# Editing an antibody Fv against a DUF302 domain-containing protein

The target is a DUF302 domain-containing protein from Cytophagia.

Target sequence: MNTISRNFEGFDEVHLEELLKSNFKEIGFGVLHEIDFQETLQNKIGKDIGLYKQLQICNPSLAYEAIQLDPTIGIQLPCNVVIRKEENGLAVDIQSPLDSIPNNSPKDLRDMAEELTQKIEKLLEEIDN

Starting Fv, with heavy chain (HC) and light chain (LC) each numbered sequentially: VH: QVQLQESGPGLVKPSETLSLTCTVSGFSVLDGNWHWVRQAPGKGLEWLGVIDPLLETDYNTPFTSRLTISVDTSKNQFSLKLSSVTAADTAVYYCARSIYLYMEHWGQGTLVTVSS VL: EIVLTQSPDFQSVTPKEKVTITCRASQSVRHDLHWYQQKPDQSPKLLIKHATKLLSGIPSRFSGSGSGTDFTLTINSLEAEDAATYYCQQSLFLPRTFGQGTKLEIK

Co-folded model of the target and the binder:
Amino acid sequence: MNTISRNFEGFDEVHLEELLKSNFKEIGFGVLHEIDFQETLQNKIGKDIGLYKQLQICNPSLAYEAIQLDPTIGIQLPCNVVIRKEENGLAVDIQSPLDSIPNNSPKDLRDMAEELTQKIEKLLEEIDN
Amino acid sequence: QVQLQESGPGLVKPSETLSLTCTVSGFSVLDGNWHWVRQAPGKGLEWLGVIDPLLETDYNTPFTSRLTISVDTSKNQFSLKLSSVTAADTAVYYCARSIYLYMEHWGQGTLVTVSS
Amino acid sequence: EIVLTQSPDFQSVTPKEKVTITCRASQSVRHDLHWYQQKPDQSPKLLIKHATKLLSGIPSRFSGSGSGTDFTLTINSLEAEDAATYYCQQSLFLPRTFGQGTKLEIK
Repeated sequence: MNTISRNFEGFDEVHLEELLKSNFKEIGFGVLHEIDFQETLQNKIGKDIGLYKQLQICNPSLAYEAIQLDPTIGIQLPCNVVIRKEENGLAVDIQSPLDSIPNNSPKDLRDMAEELTQKIEKLLEEIDN
Repeated sequence: QVQLQESGPGLVKPSETLSLTCTVSGFSVLDGNWHWVRQAPGKGLEWLGVIDPLLETDYNTPFTSRLTISVDTSKNQFSLKLSSVTAADTAVYYCARSIYLYMEHWGQGTLVTVSS
Repeated sequence: EIVLTQSPDFQSVTPKEKVTITCRASQSVRHDLHWYQQKPDQSPKLLIKHATKLLSGIPSRFSGSGSGTDFTLTINSLEAEDAATYYCQQSLFLPRTFGQGTKLEIK
């Protein structure tokens, strides 16, 4: 499992979320859905886990190709992004697009997933400046 | 190597639609964010709008009713249409590419004059 | 929208001098401010991204500093070829906005 993670000190959570969404859009990932786990767990079981928000991001071309190769791949889609509170700021965890394609994918699809993974790695670097 | 080249008529009559095309080489037009920026004679840079890889657009506020940015993937081009032009729309028009919110690649620019 | 105010609007400069151009944002843009150089009859050229990050191929005499609302572009030994108009641009907010420009001329 390929997880891309980075800690962000000195960021406001609203601004970091906006920067993430902007930058994902710029590299071809749309945000399909969001899940606020802090709110959900507080409402359902009365437990406050602090900021824990999941964004579900999708590159449509990658998703289409992956589904065409293996219809069951949908259980690994879309790519998930977690924004969570850390002791020293905020943390972001991102599922690599390499985990969203079948293991035996053709070279072209693996190259696309690897390129998108590199763009996500650079995206986090660009935001943290 | 990325190259951007603007093309279109240099003269447009008032009230008509200004139409420009930017031809992209070195990258797919679906790989990046494609901007139009203009510069009136002797004036500064003015951002007009952008189209992203998801084909969604964002326009600068004064232009939301007049501006359309679109992509033609078969020609690897993106385009600007600005309707109901006046002399105030006379400018050099630049196309530009960004990935991480800054415009690293620019076209050469094309002068469009709005005149009777 | 975010207004970027550059100072000065115009400066006549002598080669080898240190030149400082400022850009002030109407509200914080964090580090999402970029600097462009535009020579006469040419398209803009990106010099510095994210306030301080010098682009590859740009001479080391150029540097950027600042964050939030106050930003500075510095040329640490002006060359004659640096005569141009300089623009700051913010990318944190839509619409994207440019400063009004700072024109440098050689004395």

All structures and effects on binding described here come from computation, not from experiment.

## Round 1: LC K49Q

LC K49, a framework residue, forms a salt bridge with target E126 and lies near the like charge of target K122. Glutamine is predicted to diminish binding sharply, so the starting design remains the running best.

The variant cannot be placed reliably on the target, which leaves its contacts unknown. A neutral amide would remove both the attraction and the repulsion, and the attraction seems to matter more.

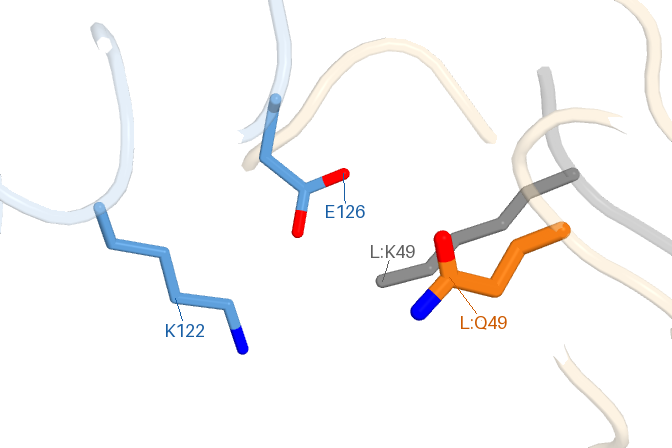
LC K49Q near target K122 and E126, with the old side chain in gray, the new one in orange and target residues in blue. These views use one predicted model apiece and draw its polar contacts as dashes; the description keeps to bonds found in a majority of the models.

## Round 2: HC Y100H

In CDR-H3, HC Y100 rests against target I27, K122, L123 and E126 and hydrogen-bonds to the backbone of target K119. With histidine, predicted affinity is far lower, and the edit is dropped.

No dependable model of this complex emerges. A smaller, more polar ring probably covers the nonpolar side chains here less well.

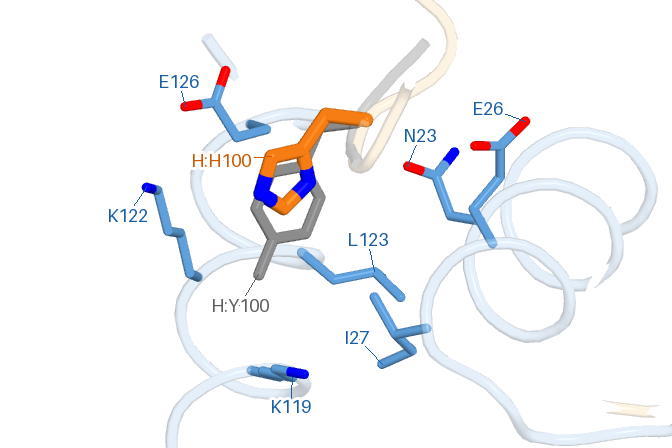
HC Y100H among target residues including I27, K119, K122, L123 and E126.

## Round 3: HC D31S

HC D31 in CDR-H1 makes a salt bridge with target K119 while sitting close to the negative charge of target E115. Serine is predicted to be harmful, and the running best keeps aspartate.

The new contacts are too uncertain to describe. Losing the pairing with the lysine plausibly costs more than relief from the nearby glutamate returns.

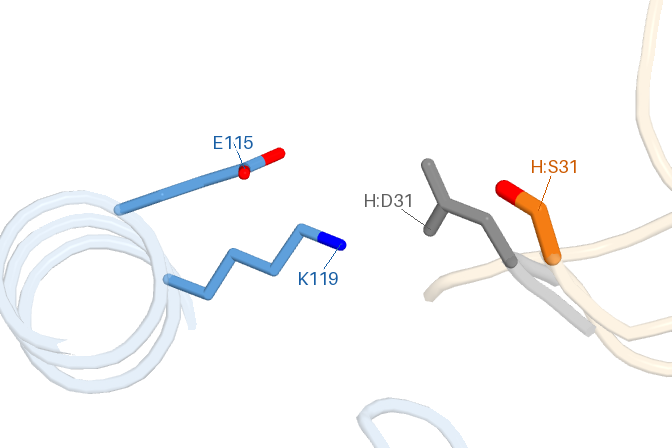
HC D31S beside target E115 and K119.

## Round 4: HC Y100F

This edit removes only the hydroxyl from HC Y100, the residue that lies against target I27, K122, L123 and E126 and bonds to the K119 backbone. Predicted affinity is lower than for the running best, so tyrosine stays.

The variant's position on the target is unresolved. The loss is milder than with histidine, which suggests that the six-membered ring is useful in itself and that the hydroxyl adds something in this design.

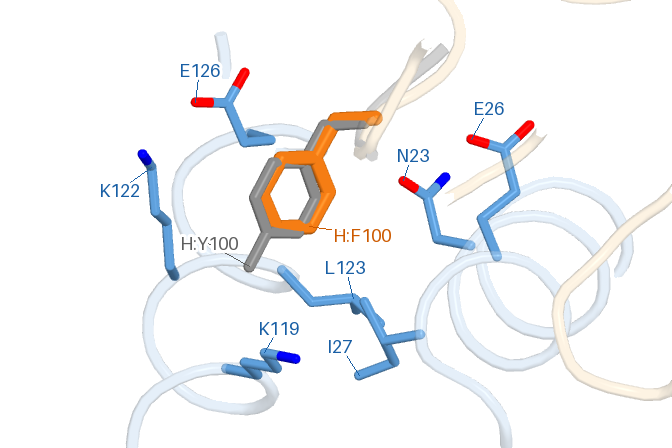
HC Y100F with nearby target residues, including I27, K119, K122, L123 and E126.

## Round 5: HC P53E

HC P53 in CDR-H2 nestles against target E26 and G28. Glutamate is predicted to diminish binding and is not carried forward.

Without a trustworthy structure, any explanation is tentative. The edit may put a negative charge beside target E26, and it may loosen a loop that proline holds in shape.

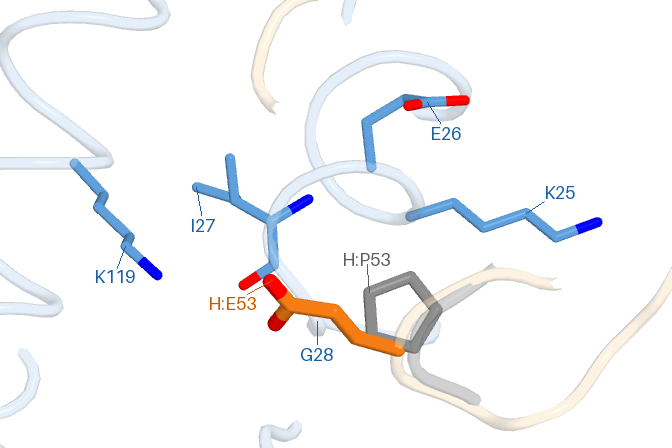
HC P53E near target K25, E26, I27, G28 and K119.

## Round 6: HC L101I

HC L101 in CDR-H3 touches target N23 and E26, and its backbone hydrogen-bonds to that glutamate. The swap to isoleucine is predicted to be harmful, leaving the running best unchanged.

How this variant sits on the target is unclear. Isoleucine matches leucine in size but branches closer to the backbone, so the position appears sensitive to shape.

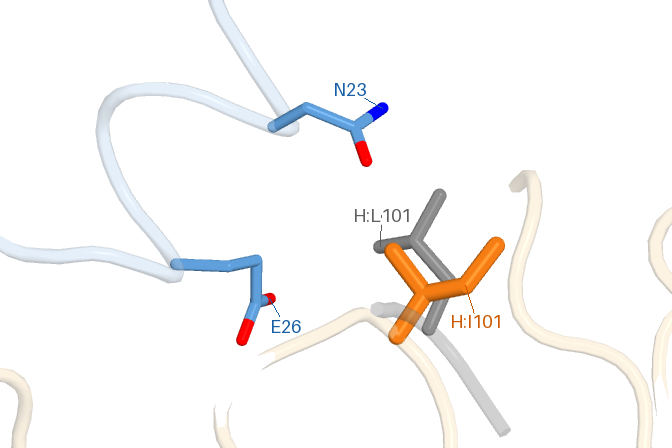
HC L101I beside target N23 and E26.

## Round 7: LC R30S

LC R30 in CDR-L1 hydrogen-bonds to the backbone of target G10 and leans on target F11. With serine, predicted affinity is far higher, and this variant becomes the running best.

LC S30 touches target H15 instead, and contacts shift elsewhere. HC L101 reaches target S22, LC D32 meets target L19, and LC H31 gains a hydrogen bond to target N129. Meanwhile, LC H50 no longer rests on target N129, and LC R96 loses its salt bridge with target E26. Removing a long, charged side chain may let the Fv settle more comfortably along the target helix that carries H15, L19 and S22.

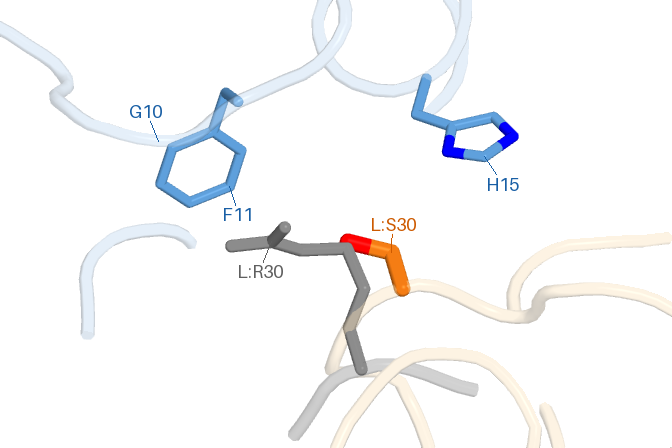
LC R30S with target G10, F11 and H15.

## Round 8: HC D52N

HC D52 in CDR-H2 forms a salt bridge with target K25. Its neutral counterpart, asparagine, is predicted to boost binding and joins LC R30S in the running best.

HC N52 only grazes the lysine, so the contacts do not explain the gain. One possibility is that an exposed salt bridge is worth little here, while shedding a negative charge helps near target E26.

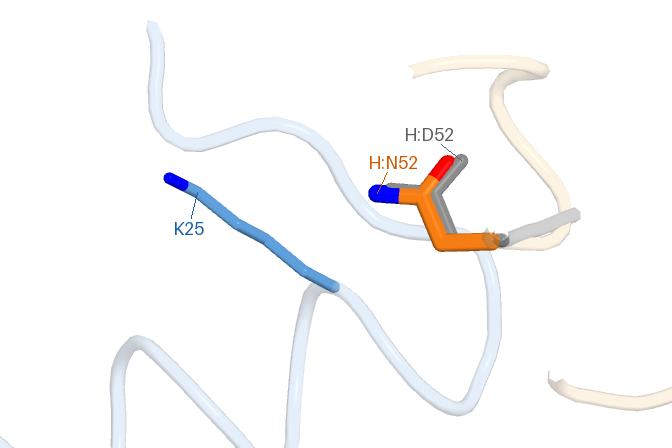
HC D52N beside target K25.

## Round 9: HC N33A

HC N33 in CDR-H1 lies against target E26 and hydrogen-bonds to both its side chain and its backbone. The modelled interface improves with alanine, and the running best now carries LC R30S and HC N33A/D52N.

HC A33 still touches target E26, which gains a hydrogen bond from the backbone of HC I99. HC Y100 loses its contact with target I27 and its bond to the target K119 backbone, so these appear dispensable in this setting. The smaller side chain may give the glutamate room to engage the CDR-H3 backbone, whose amide groups are well suited to holding a carboxylate.

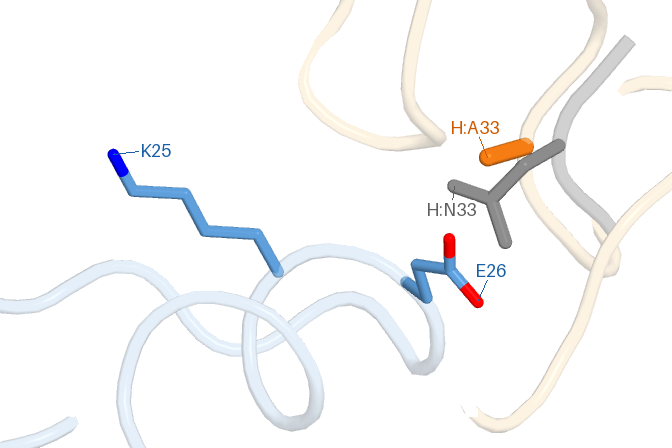
HC N33A next to target K25 and E26.

## Round 10: HC S98N

In the running best, HC S98 of CDR-H3 hydrogen-bonds to target E26. Asparagine is predicted to be very harmful, and serine is retained.

HC N98 still bonds to the glutamate, and HC L54 picks up a contact with target K25, but the bond from the HC I99 backbone to target E26 disappears. The larger side chain probably disturbs the glutamate's fit against the loop.

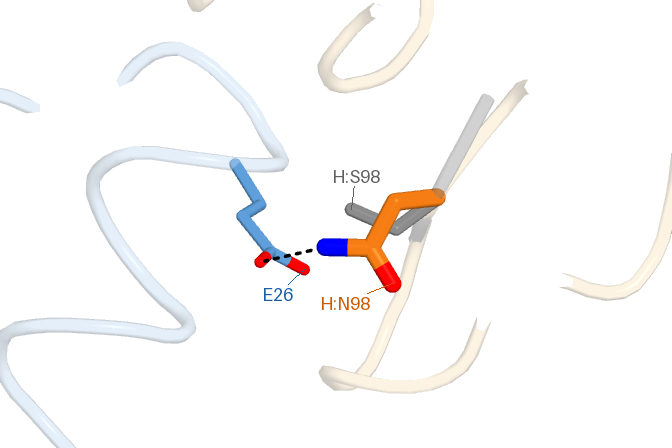
HC S98N beside target E26.

## Round 11: HC S98R

Here a positively charged side chain replaces HC S98 and the hydroxyl that bonds to target E26. Predicted affinity is much lower, so the running best stands.

HC R98 lies against target E26, forms a salt bridge with it and hydrogen-bonds to target N23. HC N52 and L54 gain contact with target K25, and HC Y100 regains target I27. However, the backbones of HC I99 and Y100 lose their hydrogen bonds to target E26, and HC L101 leaves target S22. As with asparagine, extra bulk seems to disrupt the backbone's hold on the glutamate, and a complementary charge does not make up for it.

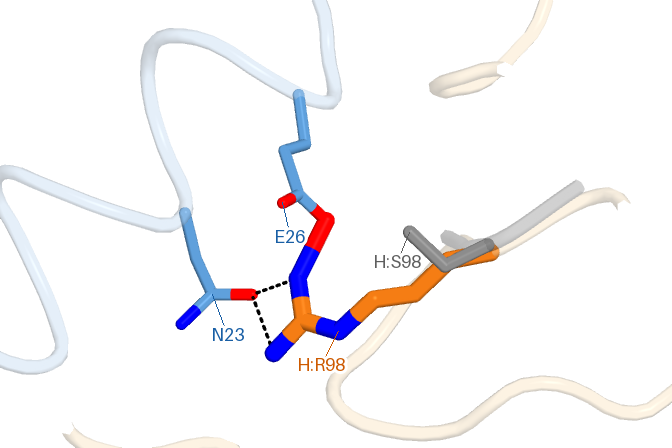
HC S98R with target N23 and E26.

## Round 12: HC L101Y

HC L101 now touches target S22, N23 and E26, with its backbone still bonded to the glutamate. The modelled interface deteriorates badly with tyrosine, and the edit is set aside.

HC Y101 keeps the backbone bond but rests only on target N23. HC L54 gains contact with target K25, while LC D32 parts from target L19. The hydrogen bonds from HC I99 to target E26 and from LC H31 to target N129 are also lost. The ring is probably too large to sit as leucine does, which agrees with the sensitivity to shape suggested by isoleucine.

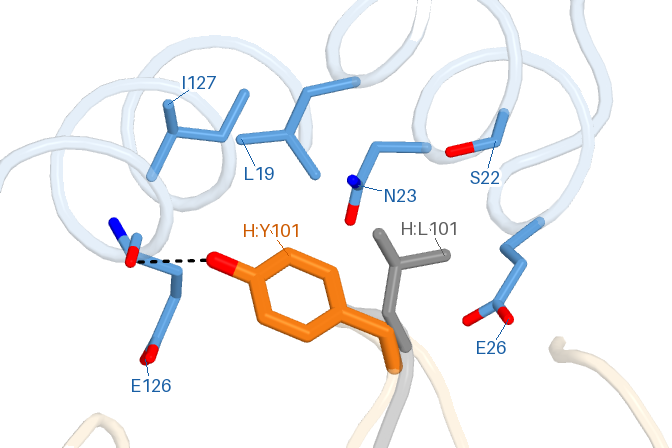
HC L101Y among target L19, S22, N23, E26, E126 and I127.

## Round 13: LC K53R

In the running best, LC K53 of CDR-L2 hydrogen-bonds to the backbones of target E125 and D128. Arginine is predicted to be harmless but to bring no clear gain, so lysine stays.

LC R53 turns to target E126, forming a salt bridge and a hydrogen bond to its backbone. One set of polar contacts apparently replaces another of similar worth.

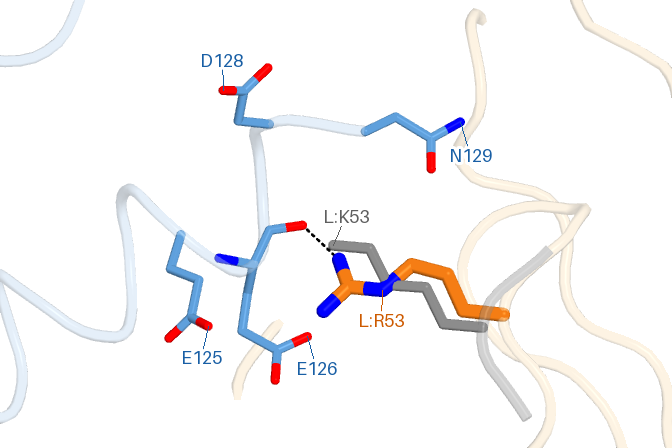
LC K53R near target E125, E126, D128 and N129.

## Round 14: HC Y102R

HC Y102 in CDR-H3 lies against target E126 and hydrogen-bonds to it. With arginine, predicted affinity is about the same, and the running best keeps tyrosine.

HC R102 makes a salt bridge with target E126, and LC K49 is no longer close to target K122. HC I99, though, loses its backbone bond to target E26 and its contact with target I27. The electrostatic gains may roughly cancel these losses.

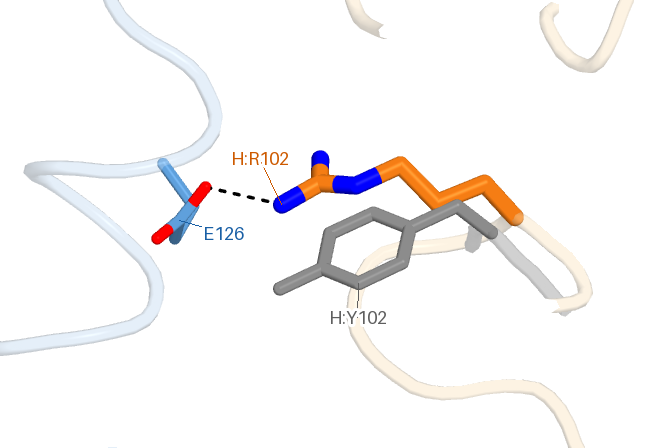
HC Y102R beside target E126.

## The best design

The best design overall is the variant from round 9, which combines HC N33A/D52N with LC R30S. Its predicted affinity is far higher than that of the starting Fv, and its interface is modelled with confidence.

Final sequence: VH: QVQLQESGPGLVKPSETLSLTCTVSGFSVLDGAWHWVRQAPGKGLEWLGVINPLLETDYNTPFTSRLTISVDTSKNQFSLKLSSVTAADTAVYYCARSIYLYMEHWGQGTLVTVSS VL: EIVLTQSPDFQSVTPKEKVTITCRASQSVSHDLHWYQQKPDQSPKLLIKHATKLLSGIPSRFSGSGSGTDFTLTINSLEAEDAATYYCQQSLFLPRTFGQGTKLEIK

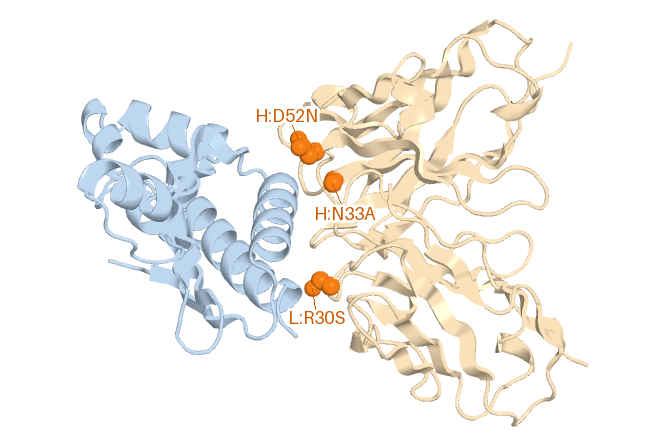
The whole final complex, with the target in pale blue, the binder in pale orange and the side chains of HC N33A/D52N and LC R30S as orange spheres.

## What this target wants from a binder

The predictions favor an interface built around two target glutamates. Target E26 is held by the hydroxyl of HC S98 and the backbone of HC I99, Y100 and L101, and it seems best served by small side chains at HC 33 and 98. Target E126 pairs with a positive charge at LC 49 and hydrogen-bonds to LC H50 and HC Y102.

Around these anchors, the models prefer tyrosine at HC 100 against target K122 and L123, leucine at HC 101 against target S22 and N23, proline at HC 53 by target G28, and aspartate at HC 31 opposite target K119. They also favor a short serine over arginine at LC 30, and neutral asparagine over aspartate at HC 52. Arginine is tolerated at LC 53 and HC 102, with no predicted benefit.

The predictions argue against enlarging HC S98, reshaping HC Y100 or L101, placing an acid at HC 53, and neutralizing LC K49 or HC D31. Near target E26, they favor room for backbone hydrogen bonds over an added salt bridge.